Side-chain preferences of a minibinder against a bacterial toxin

The target was a bacterial toxin, or possibly one domain of it, with the sequence: MAGFHLTQAAKADLKAIGRYTEKKWGRLLRNTYLTMLDQCFYDLADEFLKGQDWNEICPGYRKHSAGRHLVFYRQIPADAVEIVRILHDRMDVERQISES

The starting minibinder had the sequence: QSLAQRAKEALEALRKFISSPKMYKRFAPMFIKFYLDEWVANGGDKKEAERVYKVMLKLIEAVQ

Modelled complex:
């Protein structure tokens, strides 16, 4: 069974998403949204090609829309998926990733 | 404001975060069930919550 791993940057992204959604909309909506994001990670681990090819910008990377965020991911050894960043869909993604 | 109106507003807030109909239909029932269970725990009438839940499920299934 293929699995997924979050980078430290992606873990930080999730933490920030959790704080924002809880502050703005409360714990129930935060928990529901984070559960949906987690399911998306399992889906990408199970179906790596589900997202869009992003090689032109970052070789080996793909992106997938999940709610109000874009999930950036790649394949690593043993056919596992690494979740690299989770960025709001209105961010300047190229700048965010190049500056990390 | 009626329970049904409050529940509908809660669903509208969730929809802003989960715009995909497939993912919304998957997670919205759990969300609204917990919402109504909390209302009952705070003194709300359980039968009214059950009726509102069924109405909300129909609204969720109608999402395009």

All structures and binding outcomes described here were predicted by computation, and none was measured.

The first candidate carried R26W in the binder's second helix and ranked far worse than the starting design, which remained the current lead. R26 had packed against target Q39 and formed a hydrogen bond with it. The variant could not be placed reliably, but a rigid indole was plausibly a poor replacement for a flexible, polar side chain.

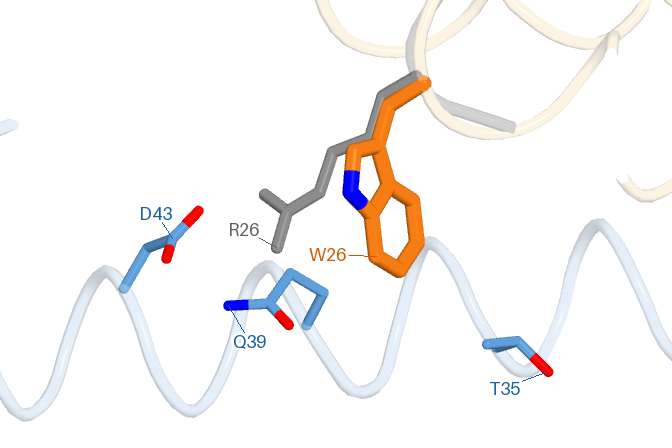
R26W laid onto the earlier pose, with the old side chain in gray, the new one in orange and target T35, Q39 and D43 in blue. Here and below, any dashes link polar atoms that lie close in one sampled model; the discussion ignores those that don't recur across predictions.

Y35I, further along that helix, ranked worse. The tyrosine had rested against target L28, and with isoleucine the binding arrangement became uncertain. The shorter, branched side chain may have covered the leucine less well.

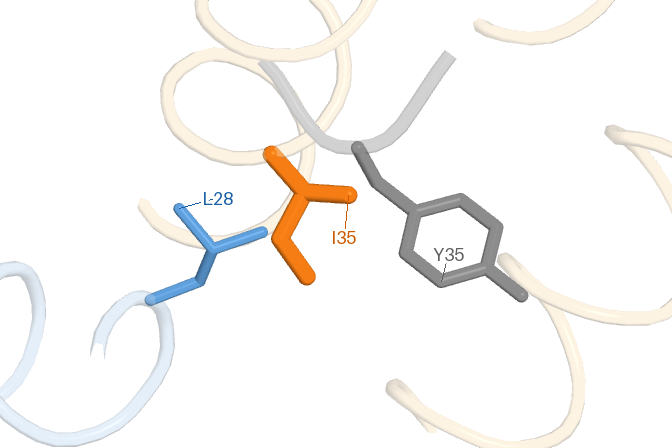
Y35I beside target L28.

The substitution F27V, also in the second helix, ranked far worse. F27 had spanned target T35, M36 and Q39, whereas the valine variant yielded no dependable pose. Valine was probably too small to bridge this stretch of target helix.

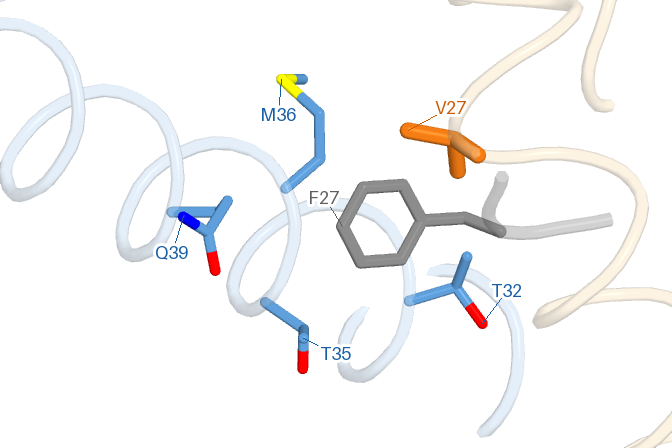
F27V with target T32, T35, M36 and Q39.

With F34Q in the same helix, the design ranked far better and became the current lead. Both side chains packed against target L28, so the contacts did not explain the gain. One possibility was that a polar amide suited a partly exposed position better than an aromatic ring.

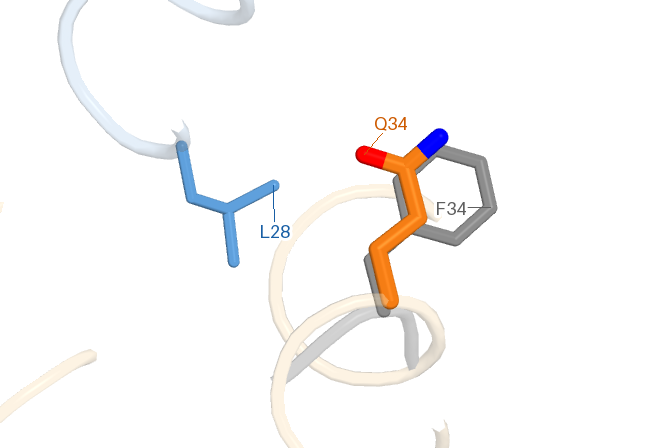
F34Q beside target L28.

In the first helix, L14M ranked worse than the new lead. Methionine kept the leucine's contact with target T32 and also reached L29, but binder A13 lost its contact with target W25. The longer side chain may have disturbed the neighbouring packing.

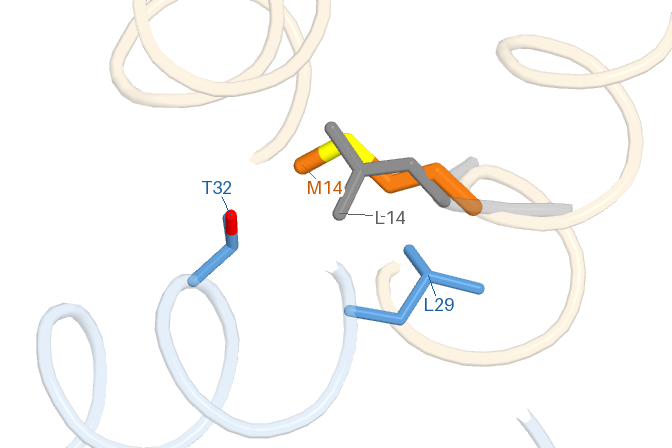
L14M with target L29 and T32.

The next candidate, F27Y, ranked worse. The ring still lay against target T35 and M36 but no longer met Q39, suggesting that the added hydroxyl altered its fit in this background.

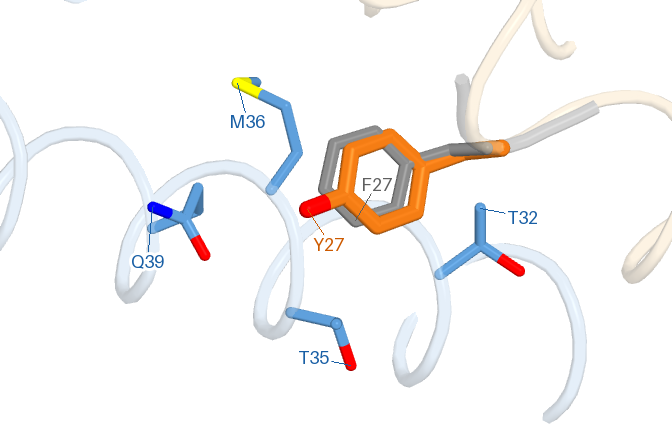
F27Y with target T32, T35, M36 and Q39.

A candidate combining L14K and K16N in the first helix with Y35M in the second ranked far worse. In the current lead, L14 touched target T32, K16 made a hydrogen bond involving the backbone with target R68, and Y35 met target L28. The variant's placement was unresolved. Putting a charge at a packing position may have been costly, but no single substitution could be blamed.

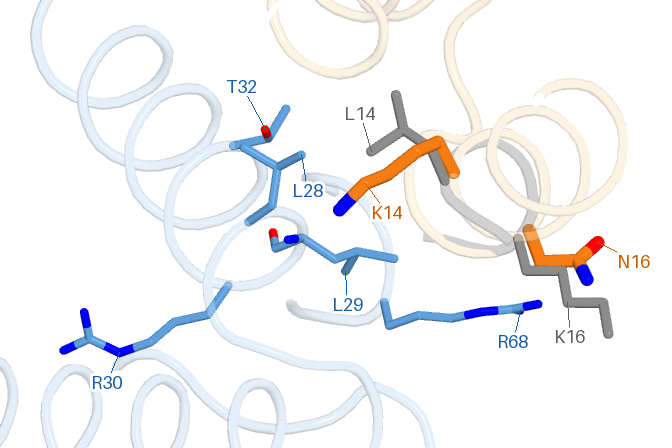
L14K and K16N laid onto the earlier pose, with target L28, L29, R30, T32 and R68.

R26N ranked worse than the current lead. Asparagine made no persistent contact with the target, giving up both the hydrogen bond and the packing with Q39. Together with the tryptophan result, this suggested that the position benefited from reach as well as polarity.

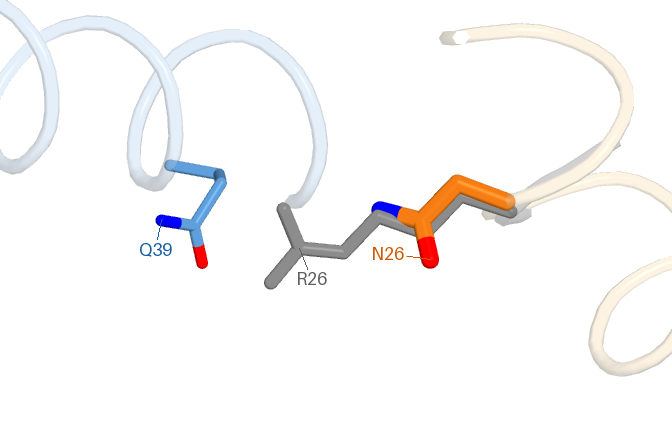
R26N near target Q39.

K16D left the ranking about the same and was not retained. The backbone hydrogen bond with target R68 gave way to a glancing contact, and placing a negative charge near that arginine brought no evident advantage.

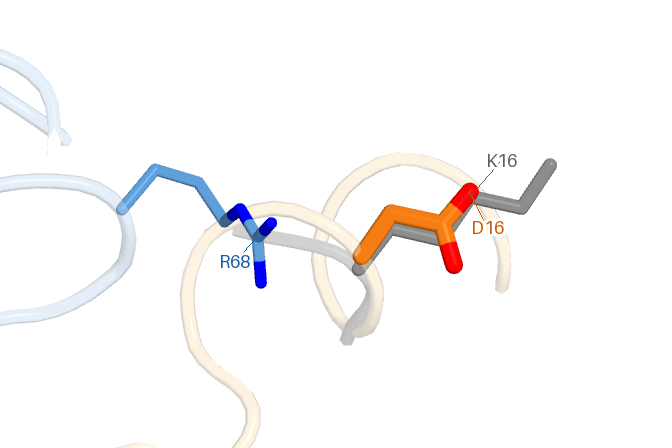
K16D near target R68.

In the loop between the binder's first two helices, I18T ranked far worse. Threonine packed against target M36 as isoleucine had, while binder L14 shifted from target T32 to L29. A smaller, more polar residue probably made a poorer partner for the hydrophobic methionine.

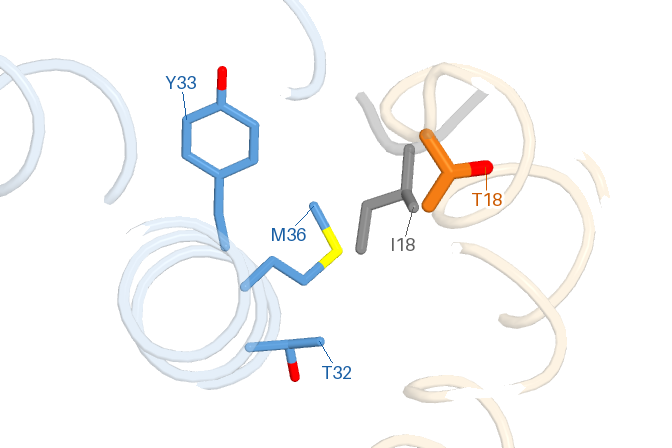
I18T with target T32, Y33 and M36.

At the adjacent loop position, S19T ranked better and joined F34Q in the current lead. Serine had made no lasting contact, whereas threonine grazed G67 and R68 in a target loop. Its extra methyl group may have added a little packing or steadied the binder's loop, although such faint contacts offered only a partial explanation.

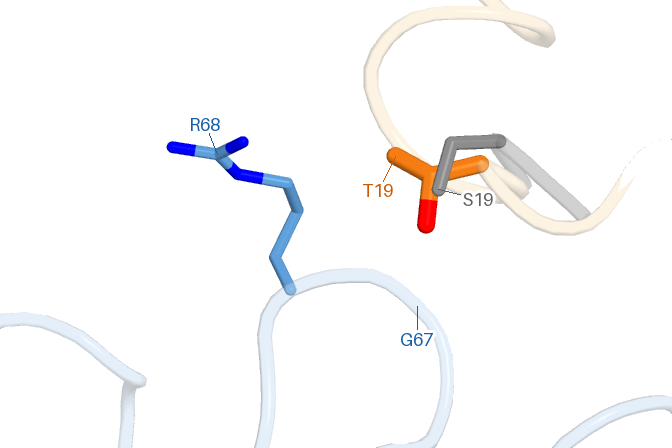
S19T near target G67 and R68.

Against this lead, K16E ranked about level and was set aside. Lysine had only brushed target R68 in this background, while glutamate formed both a salt bridge and a backbone hydrogen bond with it. The cost of stripping water from the charges may have offset their attraction.

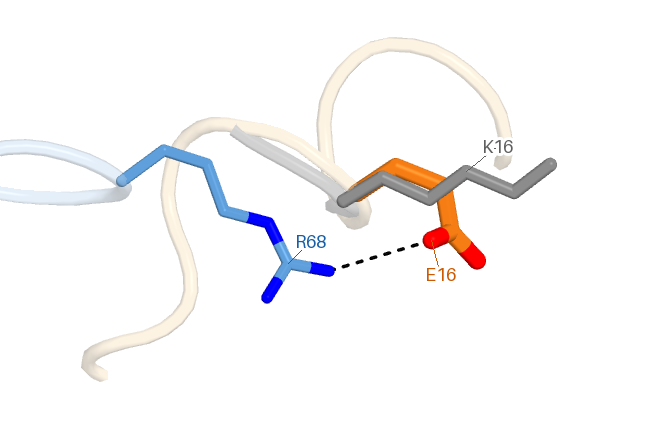
K16E near target R68.

The ranking was essentially unchanged by E12K in the first helix, and the current lead was kept. Neither side chain engaged the target consistently, which probably explained the tolerance of a charge reversal.

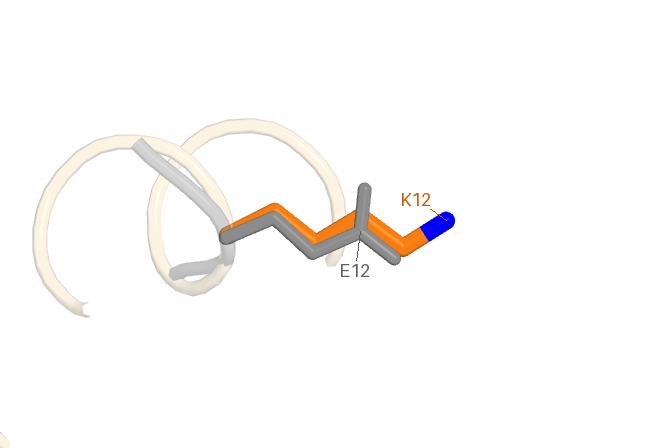
E12K, with no target residue close enough to be drawn.

The loop substitution I18M ranked far worse. Methionine preserved the contact with target M36 and added one with T32, so lost contacts could not account for the decline. Hydrophobicity alone appeared insufficient, and the compact, branched shape of isoleucine may have mattered.

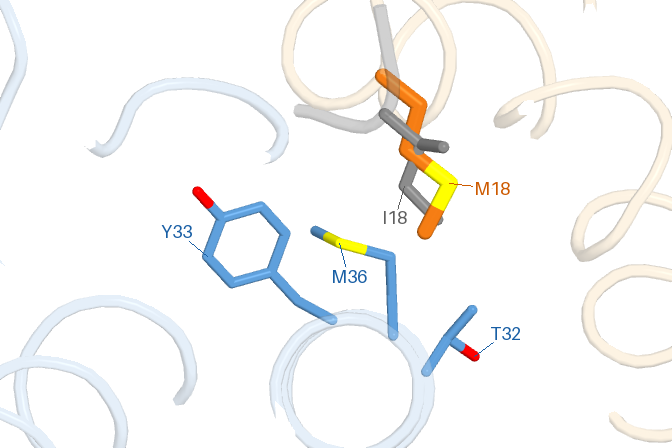
I18M with target T32, Y33 and M36.

I18Q also ranked far worse, although glutamine still lay against target M36. It brought a flexible, polar side chain to a nonpolar partner, and the result fitted a preference for both the shape and the hydrophobicity of isoleucine.

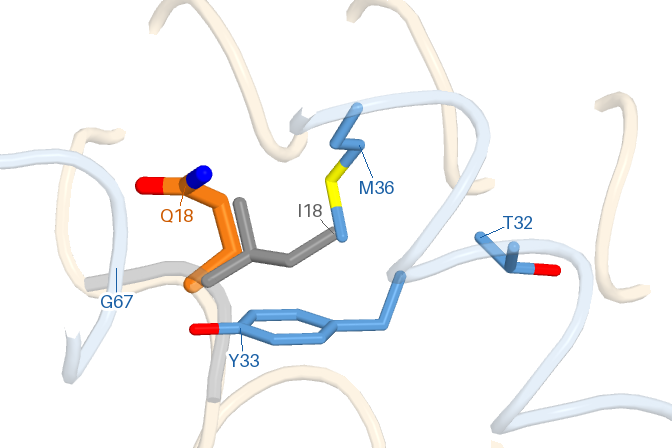
I18Q with target T32, Y33, M36 and G67.

In the second helix, F31M ranked worse. Methionine met the same target residues as phenylalanine, namely L28, L29 and T32, and binder M30 gained a contact with T32. The pattern of contacts thus gave no reason for the loss, but a broad, rigid ring may have filled this patch more closely.

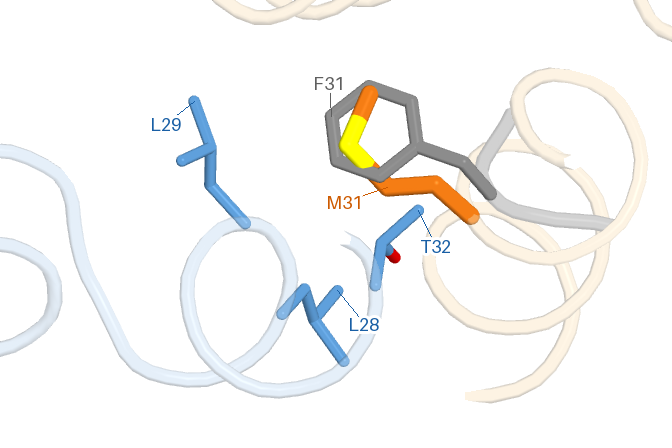
F31M with target L28, L29 and T32.

A candidate combining A13N and F17L in the first helix with F27Y in the second ranked better and became the current lead. N13 packed against target W25, as alanine had. L17 kept the phenylalanine's contacts with target T21, W25, L29 and Y33, and added packing and a hydrogen bond between backbones with target R68. Y27 held target M36 but lost T35 and Q39. Elsewhere, binder L14 reached target L29 and binder I18 reached target Y33. Since F27Y alone had ranked worse earlier, a closer fit around the first helix was a plausible explanation, but the individual contributions were not isolated.

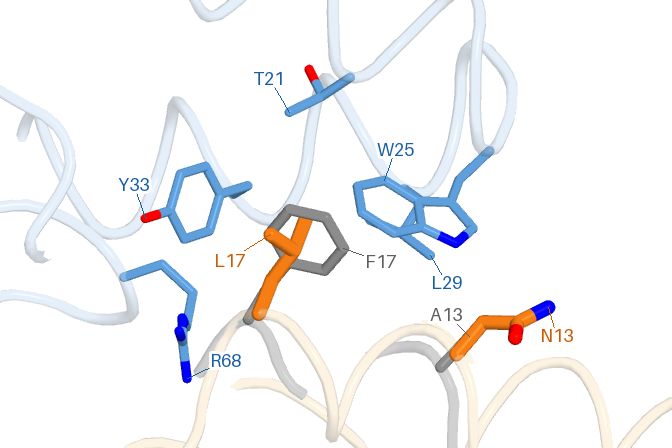
F17L and A13N with target T21, W25, L29, Y33 and R68.

The combination of L17P, M30N and L59A, one in each helix, ranked about the same and was not carried forward. Proline retained target W25 and Y33 but lost T21, L29 and R68, including the hydrogen bond. N30 gave up the methionine's marginal contact with target T32, position 59 stayed out of the interface, and binder E38 ceased to pack against target L28. The contacts did not explain why these losses were tolerated.

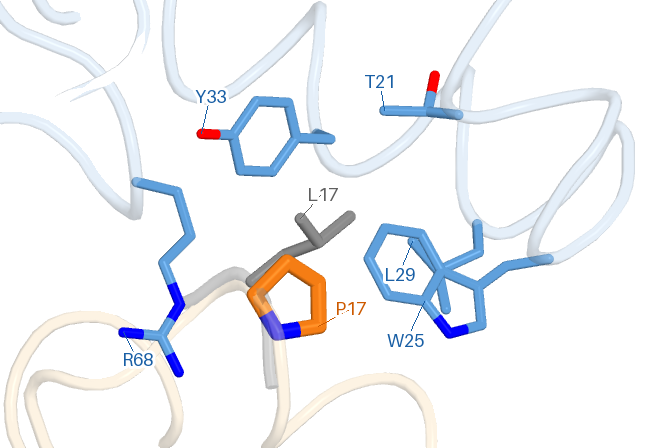
L17P with target T21, W25, L29, Y33 and R68.

The reversion Y27F ranked on a par with the current lead, so tyrosine stayed. Phenylalanine kept target M36 and regained T35 and Q39, and binder R26 again packed against Q39. Its earlier advantage over tyrosine therefore seemed to depend on the surrounding sequence.

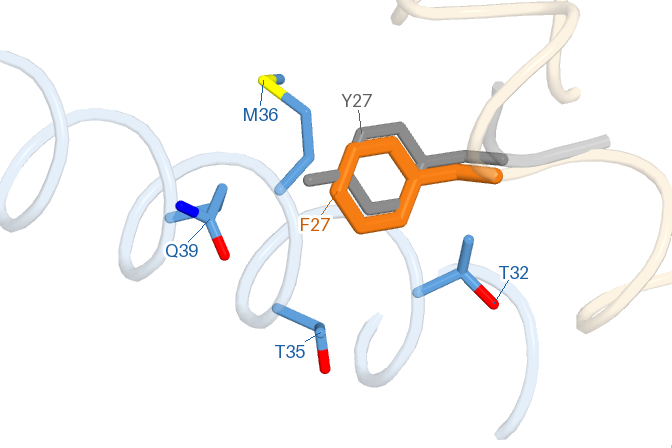
Y27F with target T32, T35, M36 and Q39.

The best design overall carried A13N, F17L, S19T, F27Y and F34Q. It ranked far better than the starting design, and its interface was predicted with confidence. Its sequence was: QSLAQRAKEALENLRKLITSPKMYKRYAPMFIKQYLDEWVANGGDKKEAERVYKVMLKLIEAVQ

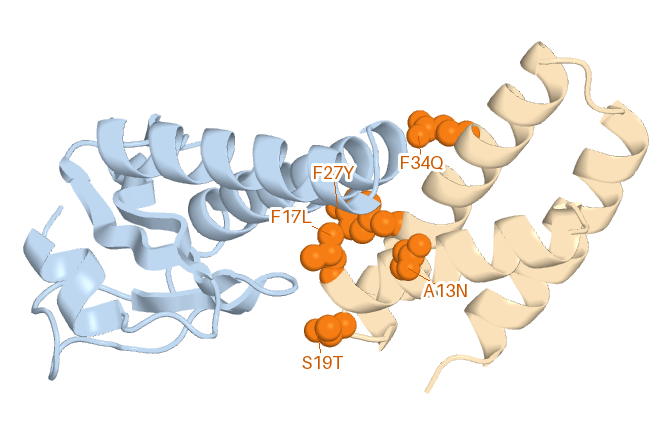
The whole final complex, with the target in pale blue, the binder in pale orange and the side chains that differ from the start as orange spheres.

Taken together, the predictions favored a binder that covered the target's largely nonpolar helical surface, around W25, L28, L29, T32, Y33 and M36, with closely fitting side chains. The clearest preference was for isoleucine at binder position 18, against target Y33 and M36. Leucine was favored at position 14 and phenylalanine at 31, both against target L29 and T32, as was tyrosine at 35 against target L28. Position 27 called for an aromatic ring over target M36, with phenylalanine and tyrosine comparable in the final background. Binder L17 made broad contacts around target W25 and Y33, next to N13, although both were assessed only in combinations and a variant with proline at 17 ranked similarly.

Around this core, the predictions favored glutamine over phenylalanine at binder position 34, threonine over serine at 19, and arginine over tryptophan or asparagine at 26. In the final model, binder M23 also packed against target M36 and binder E38 formed a salt bridge with target R27, but neither position was varied. The predictions argued against methionine at 14, 18 or 31, polar residues at 18, and small branched side chains in place of the rings at 27 and 35. Charge reversals at 12 and 16 made little difference, and additional contacts did not by themselves imply stronger predicted binding.